Antibody changes against a Fic-like C-terminal domain protein

The target was the Filamentation induced by cAMP protein Fic-like C-terminal domain-containing protein from Bacteroidales.

Target sequence: MLTEQAPNKLTEQLNTQISVIVKAIGTEQHSLKTLMEKMELKHRPTFIANYLTPAIQGGFVTPLYPNNSKHPRQKYLLTAKGLAVFNSNKTT

Starting antibody Fv, numbered sequentially along each chain: VH: QVQLVQSGAEVKKPGASVKVSCKAFGYTGTFYLIHWVRQAPGQGLEWVGWIFVAYGNTNYAQKFQGRVTMTRDTSISTAYMELSRLRSDDTAVYYCARLSLEYWALDIWGQGTMVTVSS VL: DIQMTQSPSSVSASVGDRVTIACRASESISNNLNWYQQRPGKAPQLLIYAASNLASGVPSRFSGSGSGTDFTLTINSLQPEDFATYYCQQYPSLPYTFGGGTKLEIK

Structure prediction before any mutation:
């Protein structure tokens, strides 16, 4: 069994996943529920693990209330880096 | 429940172009990816590319770059794949399929469109 | 591109048999592998995602396993409707690539 992880494979999938959530957020602020509805995702842990957390860790998305992850009015918006991705027609 | 319905079979001569349509029923949003996959007679599956319906951005397999164009019309929930400069080895069934963002898998497939290229 | 190699290319088996189909990736893809079933004259249908998870509506007699480069699809207690060609597919890297298929024939 090969143990080597191909970095470009994960980078391509991750880039596409980040682009999808960045485009779902756009220029507004959206709750987690609204984003999941726009993306037709039903499983909250999947949304958080595969889309939201990577986008925040990568610096593309920021929570409106960064010091309270469970804030009852929590919303998410793009950073300047995220907006650059949102406006790009040449990224996947 | 979502269904993808494709346009009918096509017979083309070498050098011509073909445009296959893929209409989504049971869903009117635009926030999904449509992948195109083809299957030559008696052969396996080959990925052609994808289009993100909401924004129209695309990604094509290098083999098809310069010959394939994927578009969509969101007002009628329809995606298109156009393949130009056809040759006999483009003879295949062309499928559209929706990428599940939850599974990261092609979970809904159209019925396929047979494109035959013969002189 | 990541090459996906399936074996066997075909298998003939009886109702009730256990069948195992192998898929090997040319480089590690972790668990990023899907399996599709294609019945004669039909479009492919998603069977298993992320190596081991059954898609909605798929009978429990199907199972998937493996990680890295070596993956298997197992059908426990083969049924007549399982006559089909099975394809594995990697998804971490574009272009998506599929195995060559394994045709399962029911005696």
């Amino acid at each position: 069994m090969l143990t080597e992880q191909a970095p470009n494979k994960l980078t391509e999938q991750l880039n596409t996943q980040i682009s999808v959530i960045v485009k779902a957020i756009g220029t507004e602020q959206h709750s987690l529920k609204t984003l999941m509805e726009k993306m037709e995702l039903k499983h909250r842990p999947t949304f958080i693990a595969n889309y939201l957390t990577p986008a925040i860790q990568g610096g593309f998305v920021t929570p409106l209330y960064p010091n309270n992850s469970k804030h009852p009015r929590q919303k998410y918006l793009l950073t300047a880096k995220g907006l650059a991705v949102f406006n790009s027609n040449k990224t996947t | 429940q979502v269904q993808l319905v494709q346009s009918g079979a096509e017979v083309k001569k070498p050098g011509a172009s073909v445009k296959v349509s893929c209409k989504a029923f049971g869903y009117t949003g635009t926030f999904y990816l449509i992948h195109w996959v083809r299957q030559a007679p008696g052969q396996g599956l080959e990925w052609v590319g994808w289009i993100f319906v909401a924004y129209g951005n695309t990604n094509y397999a290098q083999k098809f770059q310069g010959r394939v164009t994927m578009t969509r019309d969101t007002s009628i929930s329809t995606a298109y794949m156009e393949l130009s400069r056809l040759r006999s080895d483009d003879t295949a069934v062309y499928y559209c399929a929706r990428l599940s963002l939850e599974y990261w898998a092609l979970d809904i497939w159209g019925q396929g469109t047979m494109v035959t290229v013969s002189s | 591109d990541i090459q996906m190699t399936q074996s066997p290319s075909s298998v003939s088996a009886s109702v009730g048999d256990r069948v195992t189909i192998a898929c090997r990736a040319s480089e590690s893809i972790s668990n990023n592998l899907n399996w599709y079933q294609q019945r004669p004259g039909k479009a492919p249908q998603l069977l298993i995602y992320a190596a081991s998870n059954l898609a909605s509506g798929v009978p429990s007699r199907f199972s998937g396993s493996g990680s890295g480069t070596d993956f298997t699809l197992t059908i426990n207690s083969l049924q007549p409707e399982d006559f089909a060609t099975y394809y594995c597919q990697q998804y971490p890297s574009l272009p998506y690539t599929f195995g060559g298929g394994t045709k399962l024939e029911i005696k």

All structures and binding effects here were model predictions, and experiments might show otherwise.

1. The first mutant combined heavy F52→H and light S93→R. Heavy F52 had rested against target K23, and light S93 had grazed target K9. The predicted outcome was a large loss of binding, so the starting design remained the current lead. No reliable pose emerged. A more polar ring beside one lysine, or a positive charge near the other, may have been responsible.

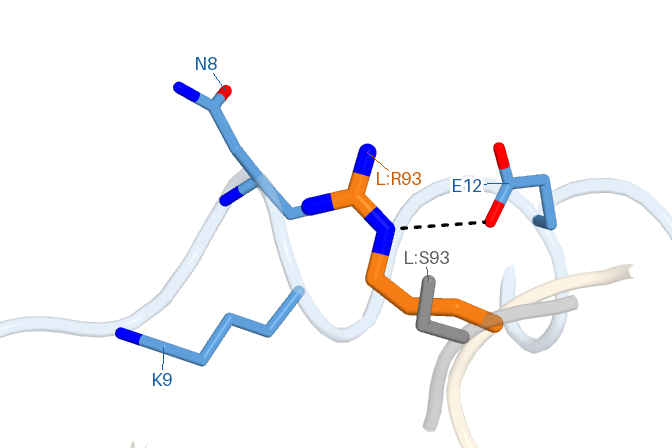
Light S93→R with target N8, K9 and E12, showing the old side chain in gray, the new in orange and target residues in blue. Dashes in these pictures mark polar contacts in a single prediction; the discussion ignores those that don't recur across predictions.

2. Light E27→S replaced a glutamate that only brushed target K9. Introduced into the current lead, it produced no net change in predicted binding and was not kept. The serine made no lasting target contact, and heavy Y55 lost its packing against target F86. The glutamate's charge apparently contributed little.

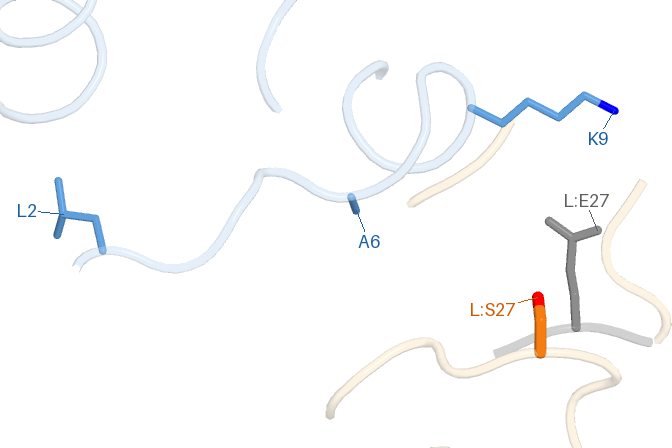
Light E27→S with target L2, A6 and K9.

3. Light E27→Q came with light I29→E. The isoleucine had packed against target K9, which light E27 barely reached. Binding was predicted to be disfavoured, and the current lead stood. The complex could not be placed with confidence. Putting a charge at a normally inward-facing hydrophobic position may have unsettled CDR-L1, though neither change was tested alone.

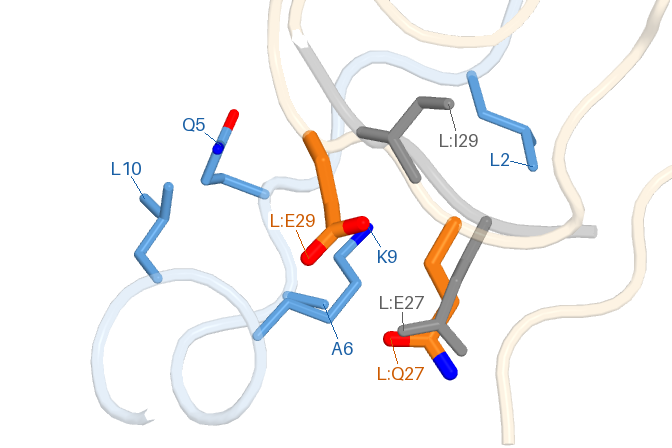
Light E27→Q and I29→E, laid onto the earlier pose, with target L2, Q5, A6, K9 and L10.

4. Heavy W50→S removed a CDR-H2 tryptophan that had no consistent target contact. In the model it appeared to compromise binding and was dropped. There was no dependable pose to explain the loss, but the large ring may have supported neighbouring binding loops.

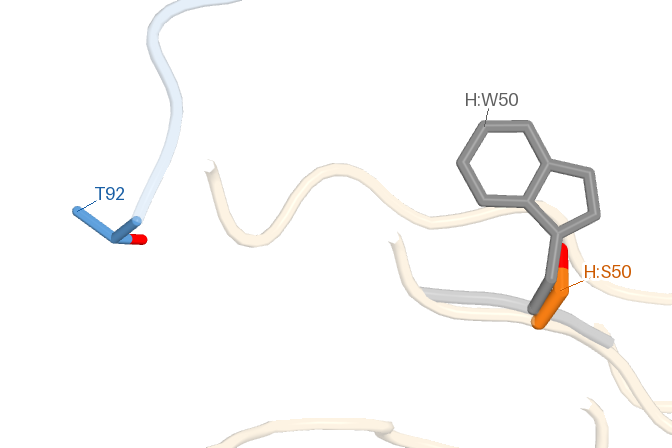
Heavy W50→S with target T92.

5. Light Y91→S shortened a CDR-L3 residue that had leaned on target Q13. It left predicted affinity higher, and this mutant became the current lead. The serine only skimmed Q13, but light P92 gained a backbone-to-backbone hydrogen bond with it, while light S93 and the backbone of light L94 bonded to target E12. Removing the ring probably let the loop settle against the start of the target helix.

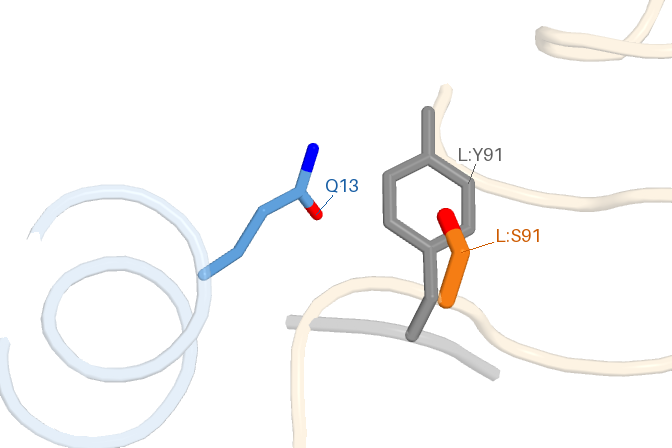
Light Y91→S with target Q13.

6. Light P92→L replaced a proline that touched target L10 and bonded to the backbone of target Q13. The computed outcome was essentially no change, so proline stayed. The pose shifted, with leucine meeting target T11 and keeping the backbone bond. Light L94 gained packing against target E12, while light I2, E27 and S93 lost theirs against target K9. These gains and losses may have cancelled.

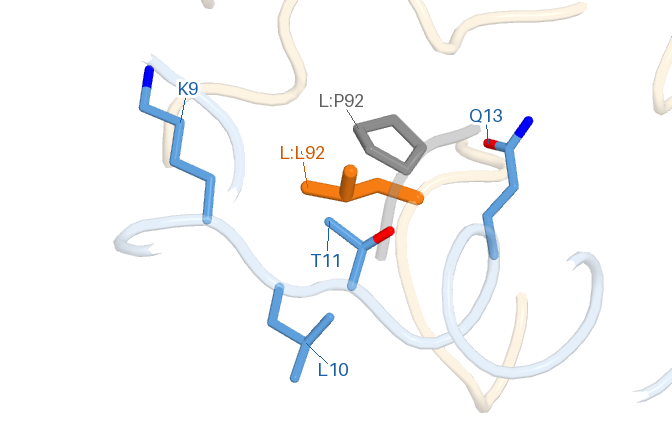
Light P92→L with target K9, L10, T11 and Q13.

7. Light S93→A altered a serine that lay against target K9 and hydrogen-bonded to target E12. In the current lead it made no appreciable difference to modelled binding and was not adopted. Alanine kept the packing without the bond, suggesting that the hydroxyl was dispensable.

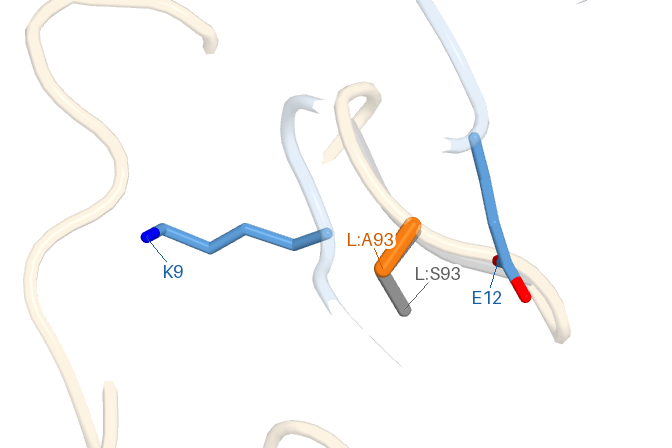
Light S93→A with target K9 and E12.

8. Heavy N57→D was paired with light L94→G. The asparagine had scarcely reached target K23, and the leucine's backbone had bonded to target E12. Interaction with the target was predicted to be favoured, and both changes entered the current lead. Heavy D57 formed a salt bridge with K23 and both touched and hydrogen-bonded to target N89. Glycine preserved the E12 bond, although some light-chain packing against target K9 and L10 disappeared. The new charge pair was a plausible cause, but its effect was not separated from the glycine's.

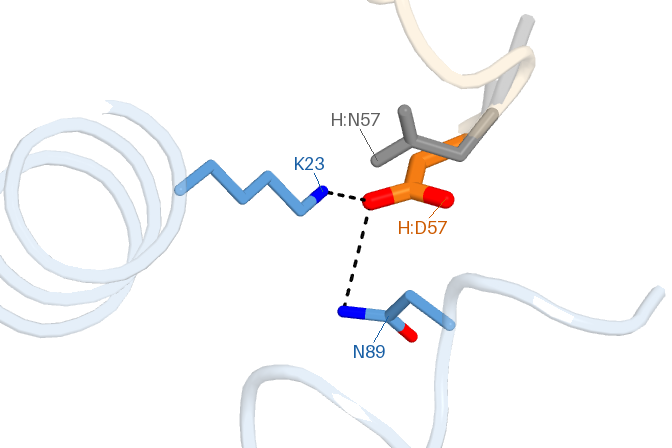
Heavy N57→D with target K23 and N89.

9. Heavy Y27→L and heavy Y55→F replaced two tyrosines. The first had packed against and hydrogen-bonded to target E40; the second had lain along target K23 and bonded to its backbone. The pair appeared to boost computed binding and was carried forward. Heavy L27 barely met E40, while heavy F55 packed against target K23 and F86. A plain ring may have suited the lysine's hydrocarbon stretch and the nearby aromatic, though this mutant alone could not assign credit.

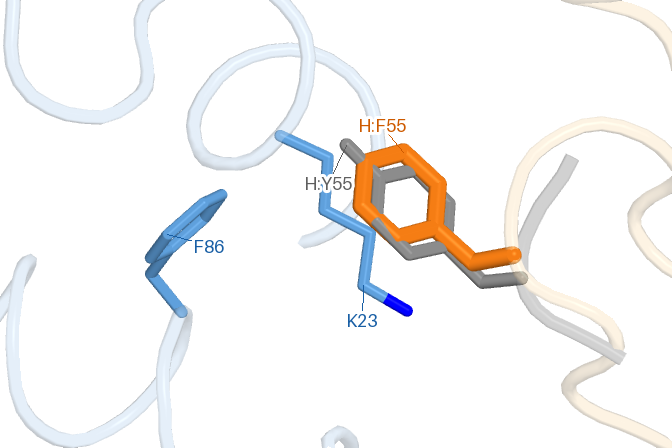
Heavy Y55→F with target K23 and F86.

10. Heavy L27→Y accompanied light P92→L. Heavy L27 had grazed target E40, and the proline by now made backbone bonds with both target E12 and Q13. The pair left expected affinity lower and was discarded. Tyrosine recovered its E40 contacts. Light L92 touched target T11 and kept only the Q13 bond, and light N32 replaced light S91 as a hydrogen-bond partner of Q13. Disturbance of CDR-L3 seemed a possible explanation.

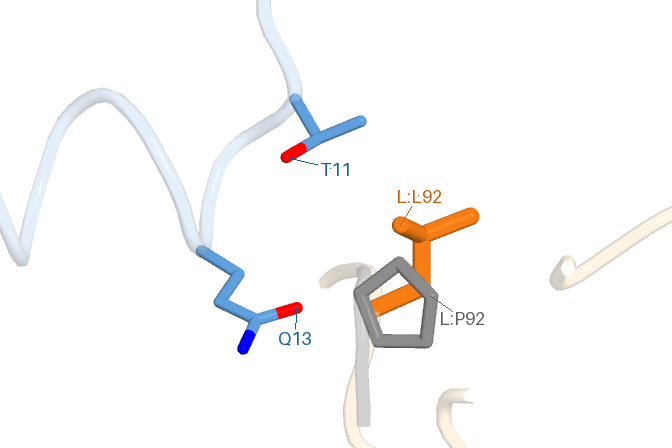
Light P92→L with target T11 and Q13.

11. Light P92→L was combined with light G94→L, changing the proline bonded to target E12 and Q13 and a glycine in marginal contact with E12. The predicted outcome was a loss, leaving the current lead in place. Light L92 packed against target K9 and L10 without either backbone bond. The light L94 backbone bonded to E12, but bonds from heavy N59 to E12 and light S91 to Q13 vanished, as did heavy W50's contact with target T16. The bulkier loop probably seated differently.

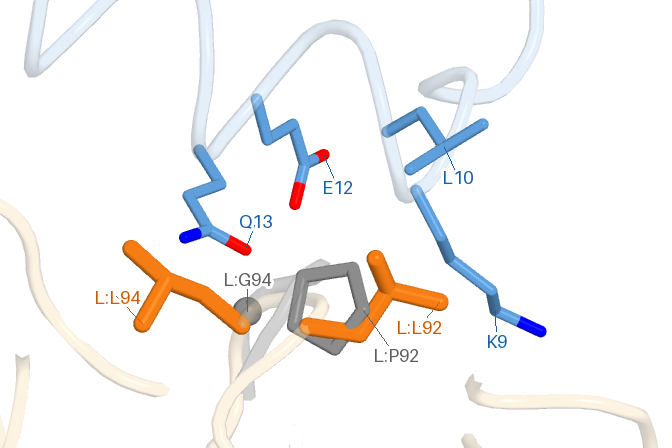
Light P92→L and G94→L with target K9, L10, E12 and Q13.

12. Light P92→L was then made alone, at the proline whose backbone held target E12 and Q13. Introduced into the current lead, it produced a loss in modelled binding and was rejected. Leucine only brushed those residues, and light S91 lost its Q13 bond. New bonds from light N32 to Q13 and light S93 to E12 evidently did not compensate. A change tolerated in mutant 6 had become costly, perhaps because proline's rigidity now supported a better-bonded loop.

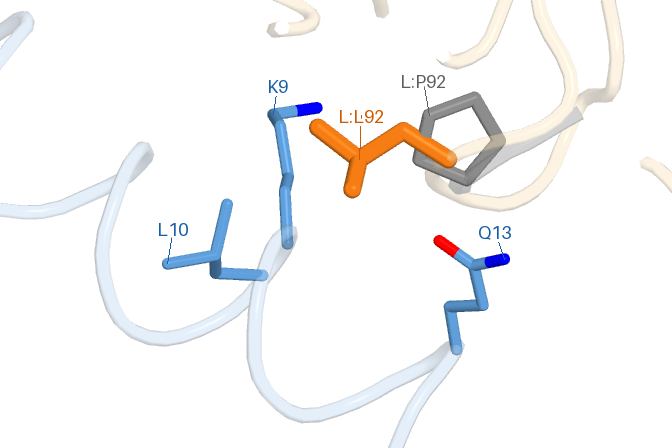
Light P92→L with target K9, L10 and Q13.

13. Heavy L27→Y alone replaced the leucine that just reached target E40. Predicted binding was about unaffected, and leucine was retained. Tyrosine regained its packing and hydrogen bond with E40, so these seemed worth little. This pointed to heavy Y55→F as the useful change in mutant 9.

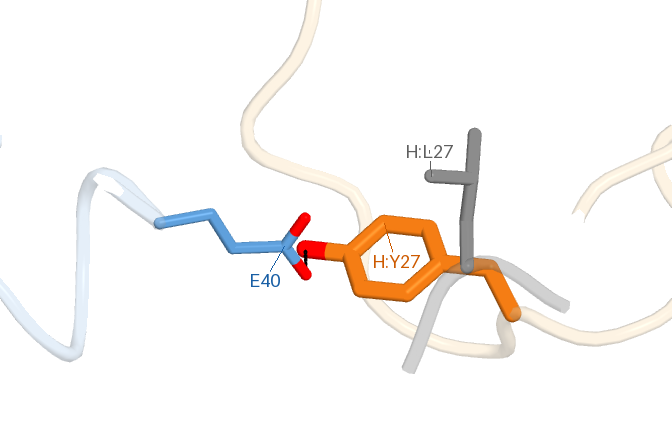
Heavy L27→Y with target E40.

14. Light N53→S joined light P92→L. The asparagine had no stable target contact, whereas the proline bonded to target E12 and Q13. The combination appeared to weaken computed binding and was set aside. Light S53 also stayed unengaged. Leucine met target T11 and kept the Q13 backbone bond, but the E12 bond and light S91's bond to Q13 were lost, suggesting the same CDR-L3 penalty.

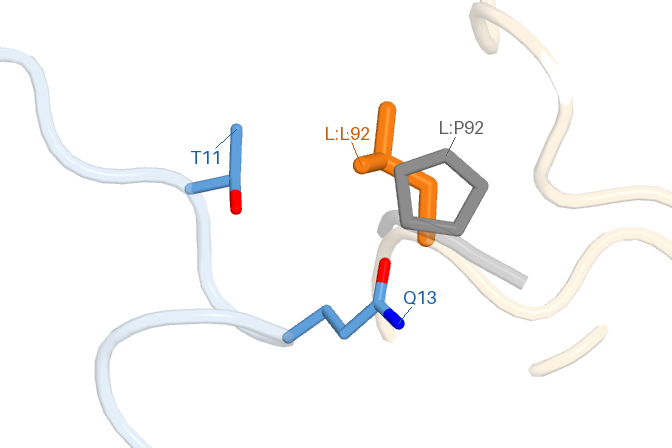
Light P92→L with target T11 and Q13.

15. Heavy Y103→M came with light P92→L. The tyrosine had no persistent target contact, and the proline again held target E12 and Q13. The changes left predicted affinity lower, and neither was kept. Methionine found no steady partner, leucine retained only the Q13 backbone bond, and light N32 again bonded to Q13 in place of light S91. Losing proline could have been enough, so methionine's own effect remained unknown.

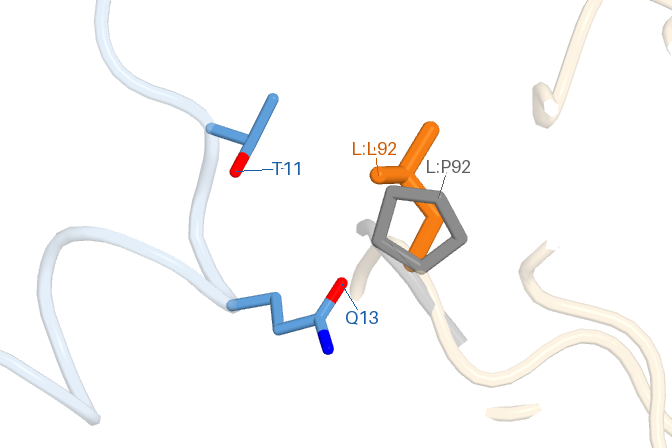
Light P92→L with target T11 and Q13.

The best design overall was mutant 9, carrying heavy Y27→L, Y55→F and N57→D with light Y91→S and L94→G. It was predicted to bind far better than the start, with moderate confidence in its modelled interface.

Final sequence: VH: QVQLVQSGAEVKKPGASVKVSCKAFGLTGTFYLIHWVRQAPGQGLEWVGWIFVAFGDTNYAQKFQGRVTMTRDTSISTAYMELSRLRSDDTAVYYCARLSLEYWALDIWGQGTMVTVSS VL: DIQMTQSPSSVSASVGDRVTIACRASESISNNLNWYQQRPGKAPQLLIYAASNLASGVPSRFSGSGSGTDFTLTINSLQPEDFATYYCQQSPSGPYTFGGGTKLEIK

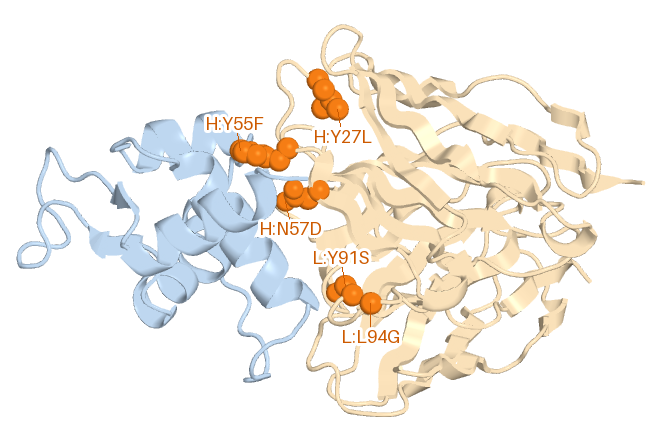
The final complex, with the target pale blue, the binder pale orange and side chains that differ from the start as orange spheres.

The predictions favoured aromatic rings at heavy 31, 52 and 55 around target V20, K23 and F86, with phenylalanine apparently preferable to tyrosine at 55. An aspartate at heavy 57, introduced together with glycine at light 94, complemented target K23 and N89. In CDR-H3, heavy W104 lay against target Q13, T16 and Q17, heavy E102 bonded to the backbone of target K42 and H43, and the heavy L101 backbone bonded to target Y51, although none of these was varied. At target E12 and Q13, the model favoured a small serine at light 91 and proline at light 92, whereas heavy 27, light 27 and light 93 tolerated the single changes tried. It disfavoured shrinking heavy W50 to serine, placing leucine at light 92 in the improved interface, and the paired changes that included heavy F52→H or light I29→E.